# Reshaping an antibody against a ribosomal subunit interface protein

The antibody Fv in this study covers several strands, nearby loops and one side of a helix on the ribosomal subunit interface protein from Bacteroidota. Acidic and basic side chains lie close together on this surface, with a few hydrophobic ones among them. All structures and effects on binding described here are computed estimates, untested by experiment.

Target sequence: MKVQMHSVHFDADQKLLDFIQKRLDKLETFYDRVTEGEVILKLNNKDGIANKTVEIKLLVPGATLFSQEDAPSFEAAADAASESLKRQITKHKEKILAH

Starting antibody: VH: EVQLVESGGGLIQPGGSLRLSCVVSGFDVDDDEMSWIRQAPGKGLEWVSVIKPSGNTYYADSVKGRFTISRDSSQNTLYLQMNSLRAEDTAVYYCARREYPGYAWGQGTLVTVSS VL: DIQMTQSPSPLSASVGDRVTITCQASQDISNRLNWYQQKPGKAPKLLIHDATSLAAGVPSRFSGSGSGTDFTFTISSLQPEDIATYYCQQWLSSPYTFGGGTKVEIK

Structure prediction before any mutation:
């Protein structure tokens, strides 16, 4: 899928961006009507272990699906956000099928 | 349809404790980001706490160490345990679900902390 | 924490006036800013999301602009039903802080 990625106040390396792209492309296999994604990467430097923030928006017909998660690494935050979006995709498909 | 119904508010003395409940329907409480937002009478909105689908919790500085957000998926309910209550905690407390681009809000429950 | 400084507070204007409310974030929040309208006894209503996008069913006299740290909310021609308190909120990262609010009154 087509994904725009933005990092706030830092330069994300290409391995991280490729990791995130691969995770989002995997979500498209569950629902091929996902057209675009937007990702924000932010360092959340607040007193804690989970100081990396990943926000993901996915455009689907009739809705924008959204997840924002924090973790000790961007990869872990992206994984958590992707799992949330997978559940949202499943529920969105069920809502459509329920009439 | 998404519905959020808060309860548990009331009058309490300073130093006391209350637990707020928010029973939700139309979605599973642990699948979405859930927040408590409060508004003191005649004052502005103040974000209080959030629980992420991952289970991570975050708090405003004004309530850290005193308030605990939690959820129970078997009862489809969000909670806010409020301890060591102070007069400045007096507010209407809203349960809110993240519904990009904004929130789905409950009706609110009033907590009054007064001697 | 990201602080949101909102001005003016309060504001009085006449019907038909152009009303401008500003919100300044203590750090770059990209376009992750919403504007809400709240009438007494009601939950806040979303008017503008992602700094500039009009929410569904909201009249076109409402608009938003800005990115980064400086944001503006505008009512192009104030109507009597626009008497309310208006709040900005950043939602880039928790805590998702609100501005202090701007109470708009008709003089």
């Amino acid at each position: 899928m087509k994904v725009q990625m933005h990092s706030v106040h830092f330069d994300a390396d290409q391995k991280l961006l490729d990791f995130i792209q691969k995770r989002l492309d995997k979500l498209e296999t569950f629902y091929d009507r996902v057209t675009e994604g937007e990702v924000i990467l932010k360092l959340n430097n607040k007193d804690g272990i989970a100081n990396k923030t990943v926000e993901i928006k996915l455009l689907v017909p009739g809705a924008t699906l959204f997840s924002q998660e924090d973790a000790p690494s961007f990869e872990a935050a992206a994984d958590a956000a992707s799992e949330s979006l997978k559940r949202q995709i499943t529920k969105h498909k069920e809502k459509i099928l329920a009439h | 349809e998404v519905q959020l119904v808060e309860s548990g508010g009331g009058l309490i003395q300073p130093g006391g404790s209350l637990r707020l409940s928010c029973v939700v329907s139309g979605f599973d409480v642990d699948d979405d980001e859930m927040s408590w937002i409060r508004q003191a009478p005649g004052k502005g909105l103040e974000w209080v706490s959030v629980i992420k689908p991952s289970g991570n919790t975050y708090y405003a500085d004004s309530v850290k160490g005193r308030f605990t957000i939690s959820r129970d998926s078997s009862q489809n309910t969000l909670y806010l345990q409020m301890n060591s209550l102070r007069a400045e905690d007096t507010a209407v407390y809203y349960c809110a679900r993240r519904e990009y681009p904004g929130y789905a809000w409950g009706q609110g429950t009033l907590v009054t902390v007064s001697s | 924490d990201i602080q949101m400084t909102q001005s003016p507070s309060p504001l009085s204007a006449s019907v038909g006036d152009r009303v401008t409310i500003t919100c300044q974030a203590s750090q770059d929040i990209s376009n992750r800013l919403n504007w809400y309208q709240q009438k007494p006894g009601k939950a806040p209503k979303l008017l503008i999301h992602d700094a500039t996008s009009l929410a569904a069913g909201v009249p076109s006299r409402f608009s938003g602009s800005g990115s980064g740290t400086d944001f503006t909310f505008t009512i192009s021609s104030l109507q009597p039903e626009d008497i309310a308190t208006y709040y900005c909120q950043q939602w880039l990262s928790s805590p998702y802080t609100f501005g202090g609010g701007t109470k708009v009154e008709i003089k």

Numbering runs sequentially along each chain. Antibody residues are marked heavy or light, and all others belong to the target. Each variant is compared with the baseline, the best design up to that point.

## The strand around Gln68 and its neighbors

Heavy S54P replaces a CDR-H2 serine that hydrogen bonds to Glu69 through both backbone and side chain. Following this change, predicted binding is greatly reduced, and the baseline stays. The variant has no reliable modeled position on the target. Proline lacks both a hydroxyl and a backbone NH, so it probably cannot grip Glu69 as serine does.

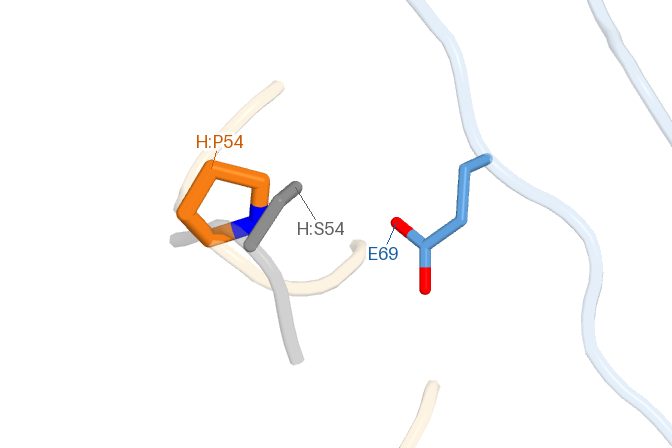
Heavy S54P is shown by target Glu69, with the old side chain gray, the new one orange and target residues blue. Dashes in these pictures mark polar contacts in a single prediction; the text counts only contacts that most of the models share.

Light R32S removes a CDR-L1 arginine that forms salt bridges with Glu38 and Glu55 and rests against Ile40, close to the like-charged Lys57. With serine, the antibody's predicted hold is essentially unchanged, and the baseline keeps arginine. Light Ser32 hydrogen bonds to Lys42, while light Ser93 meets Asn44. These contacts and the relief of repulsion may offset the lost bridges.

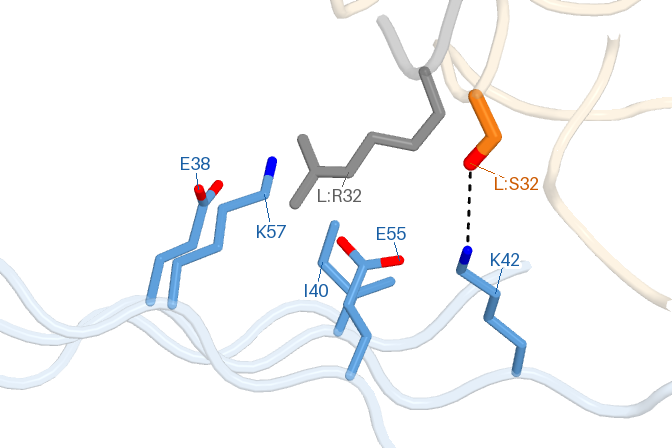
Light R32S is shown with target Glu38, Ile40, Lys42, Glu55 and Lys57.

Heavy K52D reverses the charge of a CDR-H2 lysine that hydrogen bonds to the backbone and side chain of Gln68. As a result, much of the predicted affinity is lost, and the variant is set aside. Its placement is too uncertain to assign contacts. Aspartate cannot ordinarily donate hydrogen bonds, and neighboring Glu69 and Asp70 probably repel it.

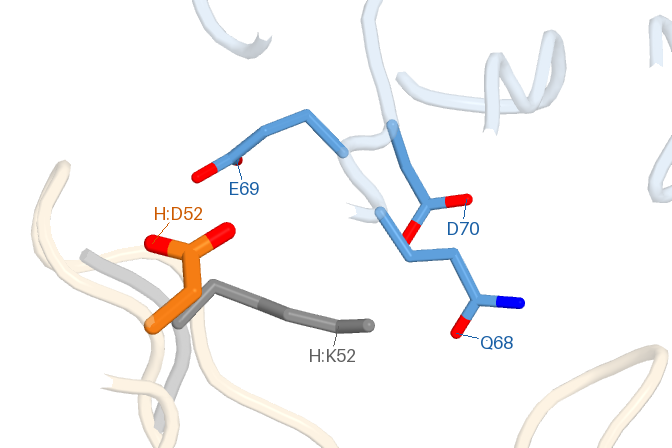
Heavy K52D, laid onto the earlier design's pose, is shown with target Gln68, Glu69 and Asp70.

Light L92F enlarges a CDR-L3 leucine that lies against Lys42 and makes a backbone hydrogen bond to Gln68. In the model this seems to help binding, and the variant becomes the baseline. Phenylalanine keeps those contacts, reaches Val8 and adds a backbone hydrogen bond to Lys42. The broad ring probably covers more nonpolar surface, including the hydrocarbon stem of that lysine.

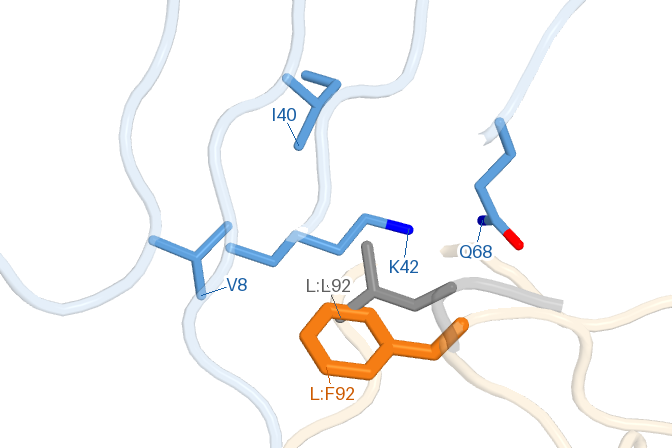
Light L92F is shown with target Val8, Ile40, Lys42 and Gln68.

## The loops beside the strands

Heavy Y58R replaces a CDR-H2 tyrosine that leans on Asp70 and hydrogen bonds to it. The predicted complex is likely no different in strength from the baseline, which is retained. Arginine forms a salt bridge with Asp70 and a hydrogen bond to the Ala50 backbone, but heavy Lys52 loses its bond to the Gln68 side chain. The gains and losses may simply cancel.

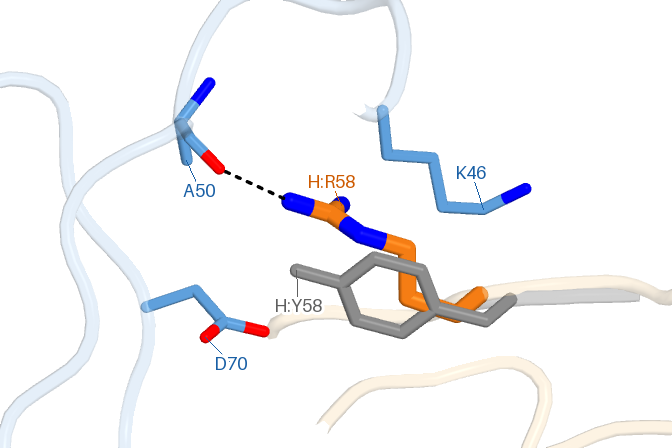
Heavy Y58R is shown with target Lys46, Ala50 and Asp70.

Heavy Y103W/light S94A alters a CDR-H3 tyrosine with no lasting target contact and a CDR-L3 serine that only grazes Lys46. Following the pair, predicted binding is enhanced, and both changes enter the baseline. Light Ala94 makes a backbone hydrogen bond to Lys46, while heavy Trp103 still has no persistent contact. The salt bridge from heavy Asp28 to Lys91 and the bond from light Phe92 to Gln68 drop out. The loops may settle into a better fit, but neither change can be credited alone.

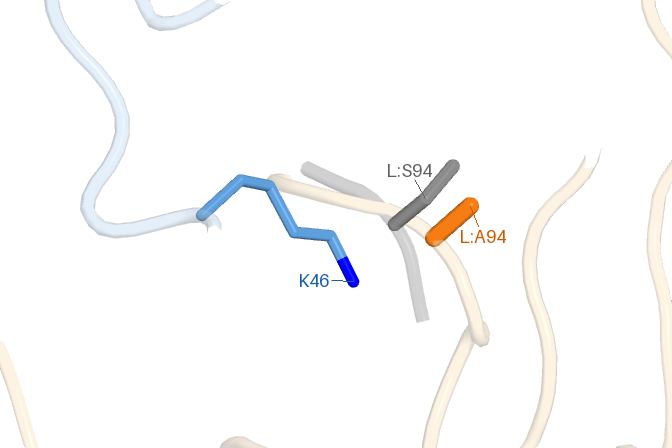
Light S94A is shown beside target Lys46.

## The helix and the charges across the strands

Heavy P53K puts a positive charge in place of a CDR-H2 proline that sits against Ser84. With lysine, the predicted hold loosens sharply, and proline stays in the baseline. Heavy Lys53 lies along Glu69 but approaches the like-charged Arg87. Heavy Lys52 loses its bond to the Gln68 backbone, and heavy Ser54 loses its side-chain bond to Glu69. Repulsion and a disturbed loop probably outweigh the salt bridges gained from heavy Lys52 to Asp70 and light Arg32 to Glu38.

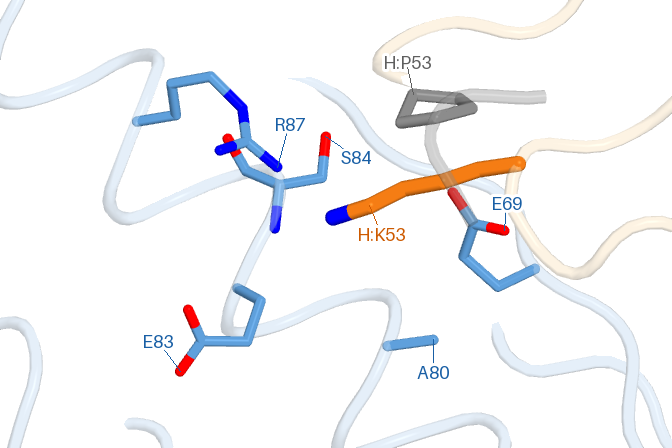
Heavy P53K is shown with target Glu69, Ala80, Glu83, Ser84 and Arg87.

Heavy F27W enlarges a CDR-H1 phenylalanine that just brushes Lys91. Predicted affinity is neither gained nor lost as a result, so the baseline stands. Tryptophan lies against Lys91 and Lys95, and heavy Asp31 gains a backbone hydrogen bond to Ser84. Contact with flexible lysines at the rim may be worth little.

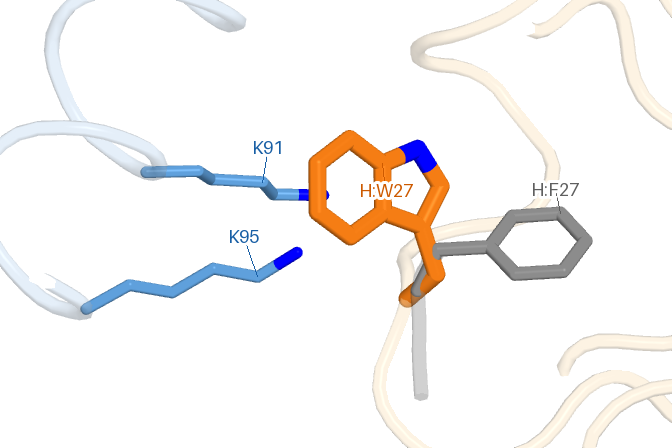
Heavy F27W is shown with target Lys91 and Lys95.

Light R32I replaces the arginine that, in the present baseline, pairs with Glu55 and sits near the like-charged Lys42. This seems to hurt binding in the model and is not kept. Isoleucine rests against Lys42, and contacts gained elsewhere, including light Phe92 with Val8, do not compensate. Serine also gives up the salt bridge yet is tolerated in an earlier baseline, so the likelier problem is a nonpolar side chain among charges.

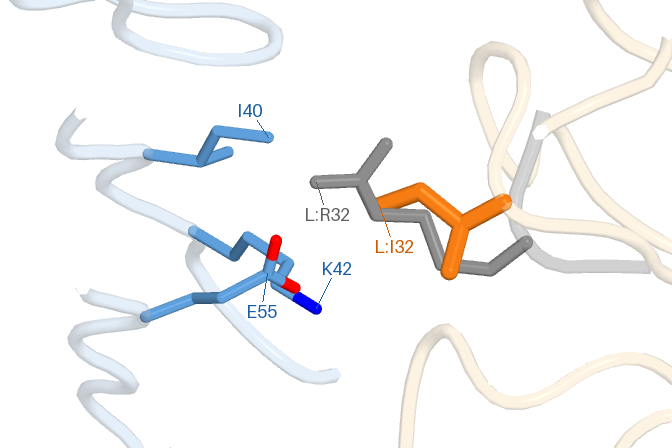
Light R32I is shown with target Ile40, Lys42 and Glu55.

Heavy K52H changes the lysine that bonds to Gln68 and now also lies along Glu69. The modeled complex is likely about as tight as the baseline, which keeps lysine. Histidine preserves the bond to the Gln68 backbone and the contact with Glu69, though not the bond to the Gln68 side chain. Small gains and losses occur elsewhere. Taken with the aspartate variant, this suggests that a hydrogen bond donor matters more here than a full positive charge.

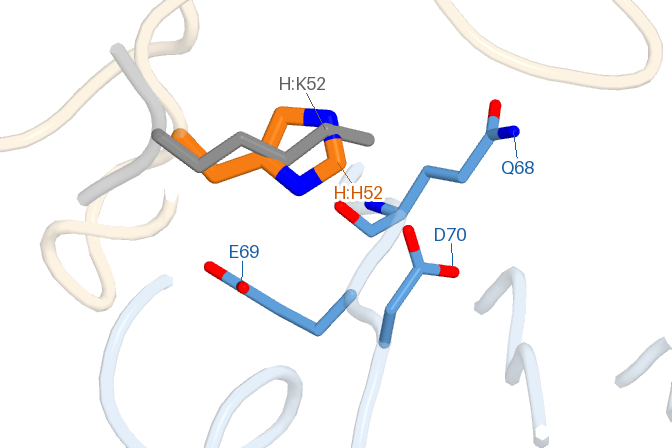
Heavy K52H is shown with target Gln68, Glu69 and Asp70.

## The helix face opposite CDR-H1 and CDR-H2

Heavy D28L removes the charge from a CDR-H1 aspartate that now only skims Lys91. Following this change, predicted binding is effectively unaltered, and the baseline remains. Leucine makes equally faint contact. The aspartate's salt bridge comes and goes between models, so it probably contributes little.

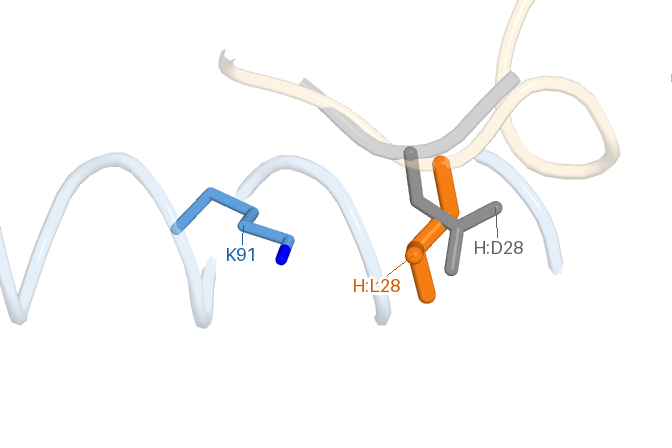
Heavy D28L is shown beside target Lys91.

Heavy P53F swaps the proline resting on Ser84 for an aromatic residue. With phenylalanine, the predicted hold tightens, and this variant becomes the baseline. The ring spreads over Ala80, Glu83, Ser84 and Arg87, and the backbone hydrogen bonds to Glu69. Heavy Asp30 takes over the Arg87 salt bridge from heavy Asp31, heavy Asp28 regains Lys91, and light Asp50 loses Lys57. A neutral ring probably suits this patch because it covers the nonpolar parts of the helix side chains without repelling Arg87.

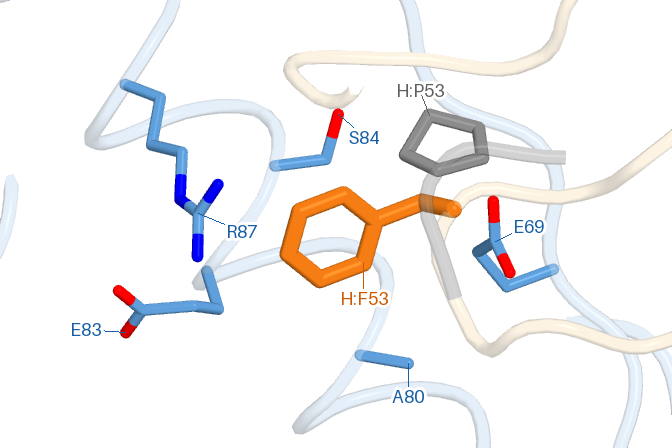
Heavy P53F is shown with target Glu69, Ala80, Glu83, Ser84 and Arg87.

Heavy F53R/light S93T exchanges that helix-covering ring for arginine and alters a CDR-L3 serine in faint contact with Asn44 and Lys46. As a result, predicted affinity falls steeply, and neither change is kept. Heavy Arg53 forms a salt bridge with Glu69 and bonds to the Ala80 backbone, but sits near Arg87, which heavy Asp30 releases. Light Thr93 only brushes Asn44. The earlier lysine variant points toward the positive charge as the cause, although this pair cannot exclude a role for threonine.

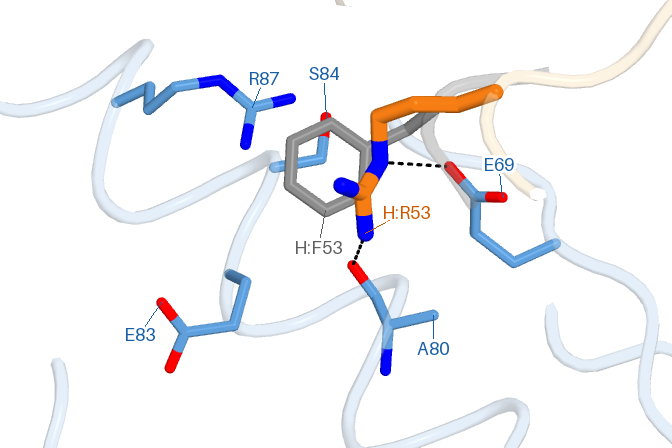
Heavy F53R is shown with target Glu69, Ala80, Glu83, Ser84 and Arg87.

Heavy S54P is now made next to heavy Phe53, where the serine still bonds to Glu69 through backbone and side chain. The change seems to hurt binding badly in the model, and serine is retained. Proline merely grazes Ala80, while heavy Lys52 leaves Glu69 for a salt bridge with Asp70. The same result in two baselines supports the inference that this loop needs serine's hydrogen bonds, its backbone freedom, or both.

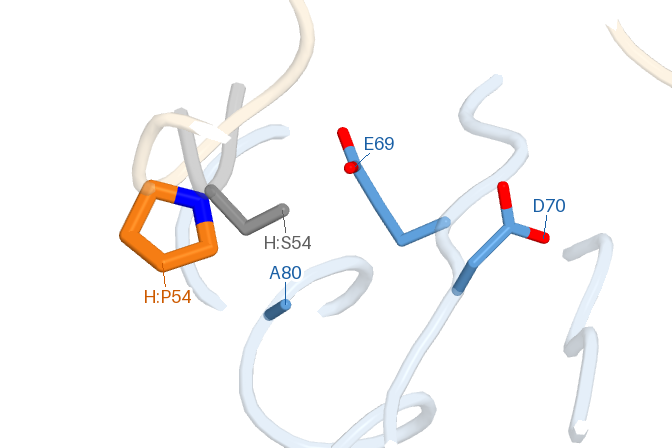
Heavy S54P is shown with target Glu69, Asp70 and Ala80.

Heavy D31T neutralizes a CDR-H1 aspartate that pairs with Lys91, lies against Arg87 and makes a backbone hydrogen bond to Ser84. The predicted complex is likely no tighter or looser than the baseline, which stands. Threonine keeps the Ser84 and Arg87 contacts and adds Gln88, while heavy Asp30 loses its backbone bond to Arg87. The added contact may make up for the missing salt bridge.

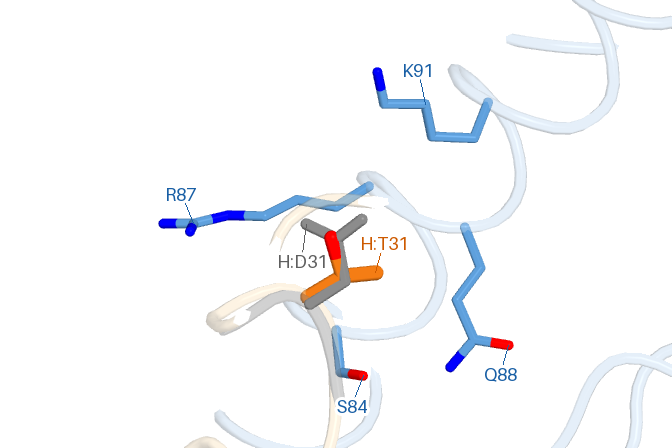
Heavy D31T is shown with target Ser84, Arg87, Gln88 and Lys91.

## The assembled interface

The best design carries heavy P53F/Y103W and light L92F/S94A. It is predicted to bind far better than the starting antibody, and its interface is modeled with confidence.

Final antibody: VH: EVQLVESGGGLIQPGGSLRLSCVVSGFDVDDDEMSWIRQAPGKGLEWVSVIKFSGNTYYADSVKGRFTISRDSSQNTLYLQMNSLRAEDTAVYYCARREYPGWAWGQGTLVTVSS VL: DIQMTQSPSPLSASVGDRVTITCQASQDISNRLNWYQQKPGKAPKLLIHDATSLAAGVPSRFSGSGSGTDFTFTISSLQPEDIATYYCQQWFSAPYTFGGGTKVEIK

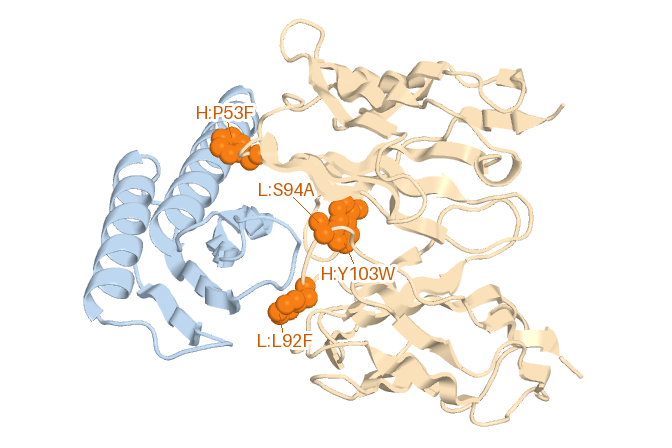
The whole final complex is shown with the target pale blue, the antibody pale orange and side chains that differ from the start as orange spheres.

The predictions favor an interface anchored by hydrogen bonds along Gln68, Glu69 and Asp70. That calls for a donor such as lysine or histidine at heavy 52, serine at heavy 54, and tyrosine or arginine at heavy 58. Heavy Arg98, heavy Tyr100 and light Trp91 cover Phe66 in both the starting and final designs, though no variant tests them.

Beside this anchor, the models prefer phenylalanine at heavy 53 against the helix and at light 92 against Lys42. Light Ala94 and heavy Trp103 are supported only as a pair. Heavy 27, 28 and 31 tolerate the changes tried, and extra contact or a single salt bridge at that rim appears to count for little.

The predictions argue against an acid at heavy 52, a positive charge at heavy 53 near Arg87, and proline at heavy 54. At light 32 they favor a polar side chain, such as arginine or serine, over a hydrophobic one such as isoleucine.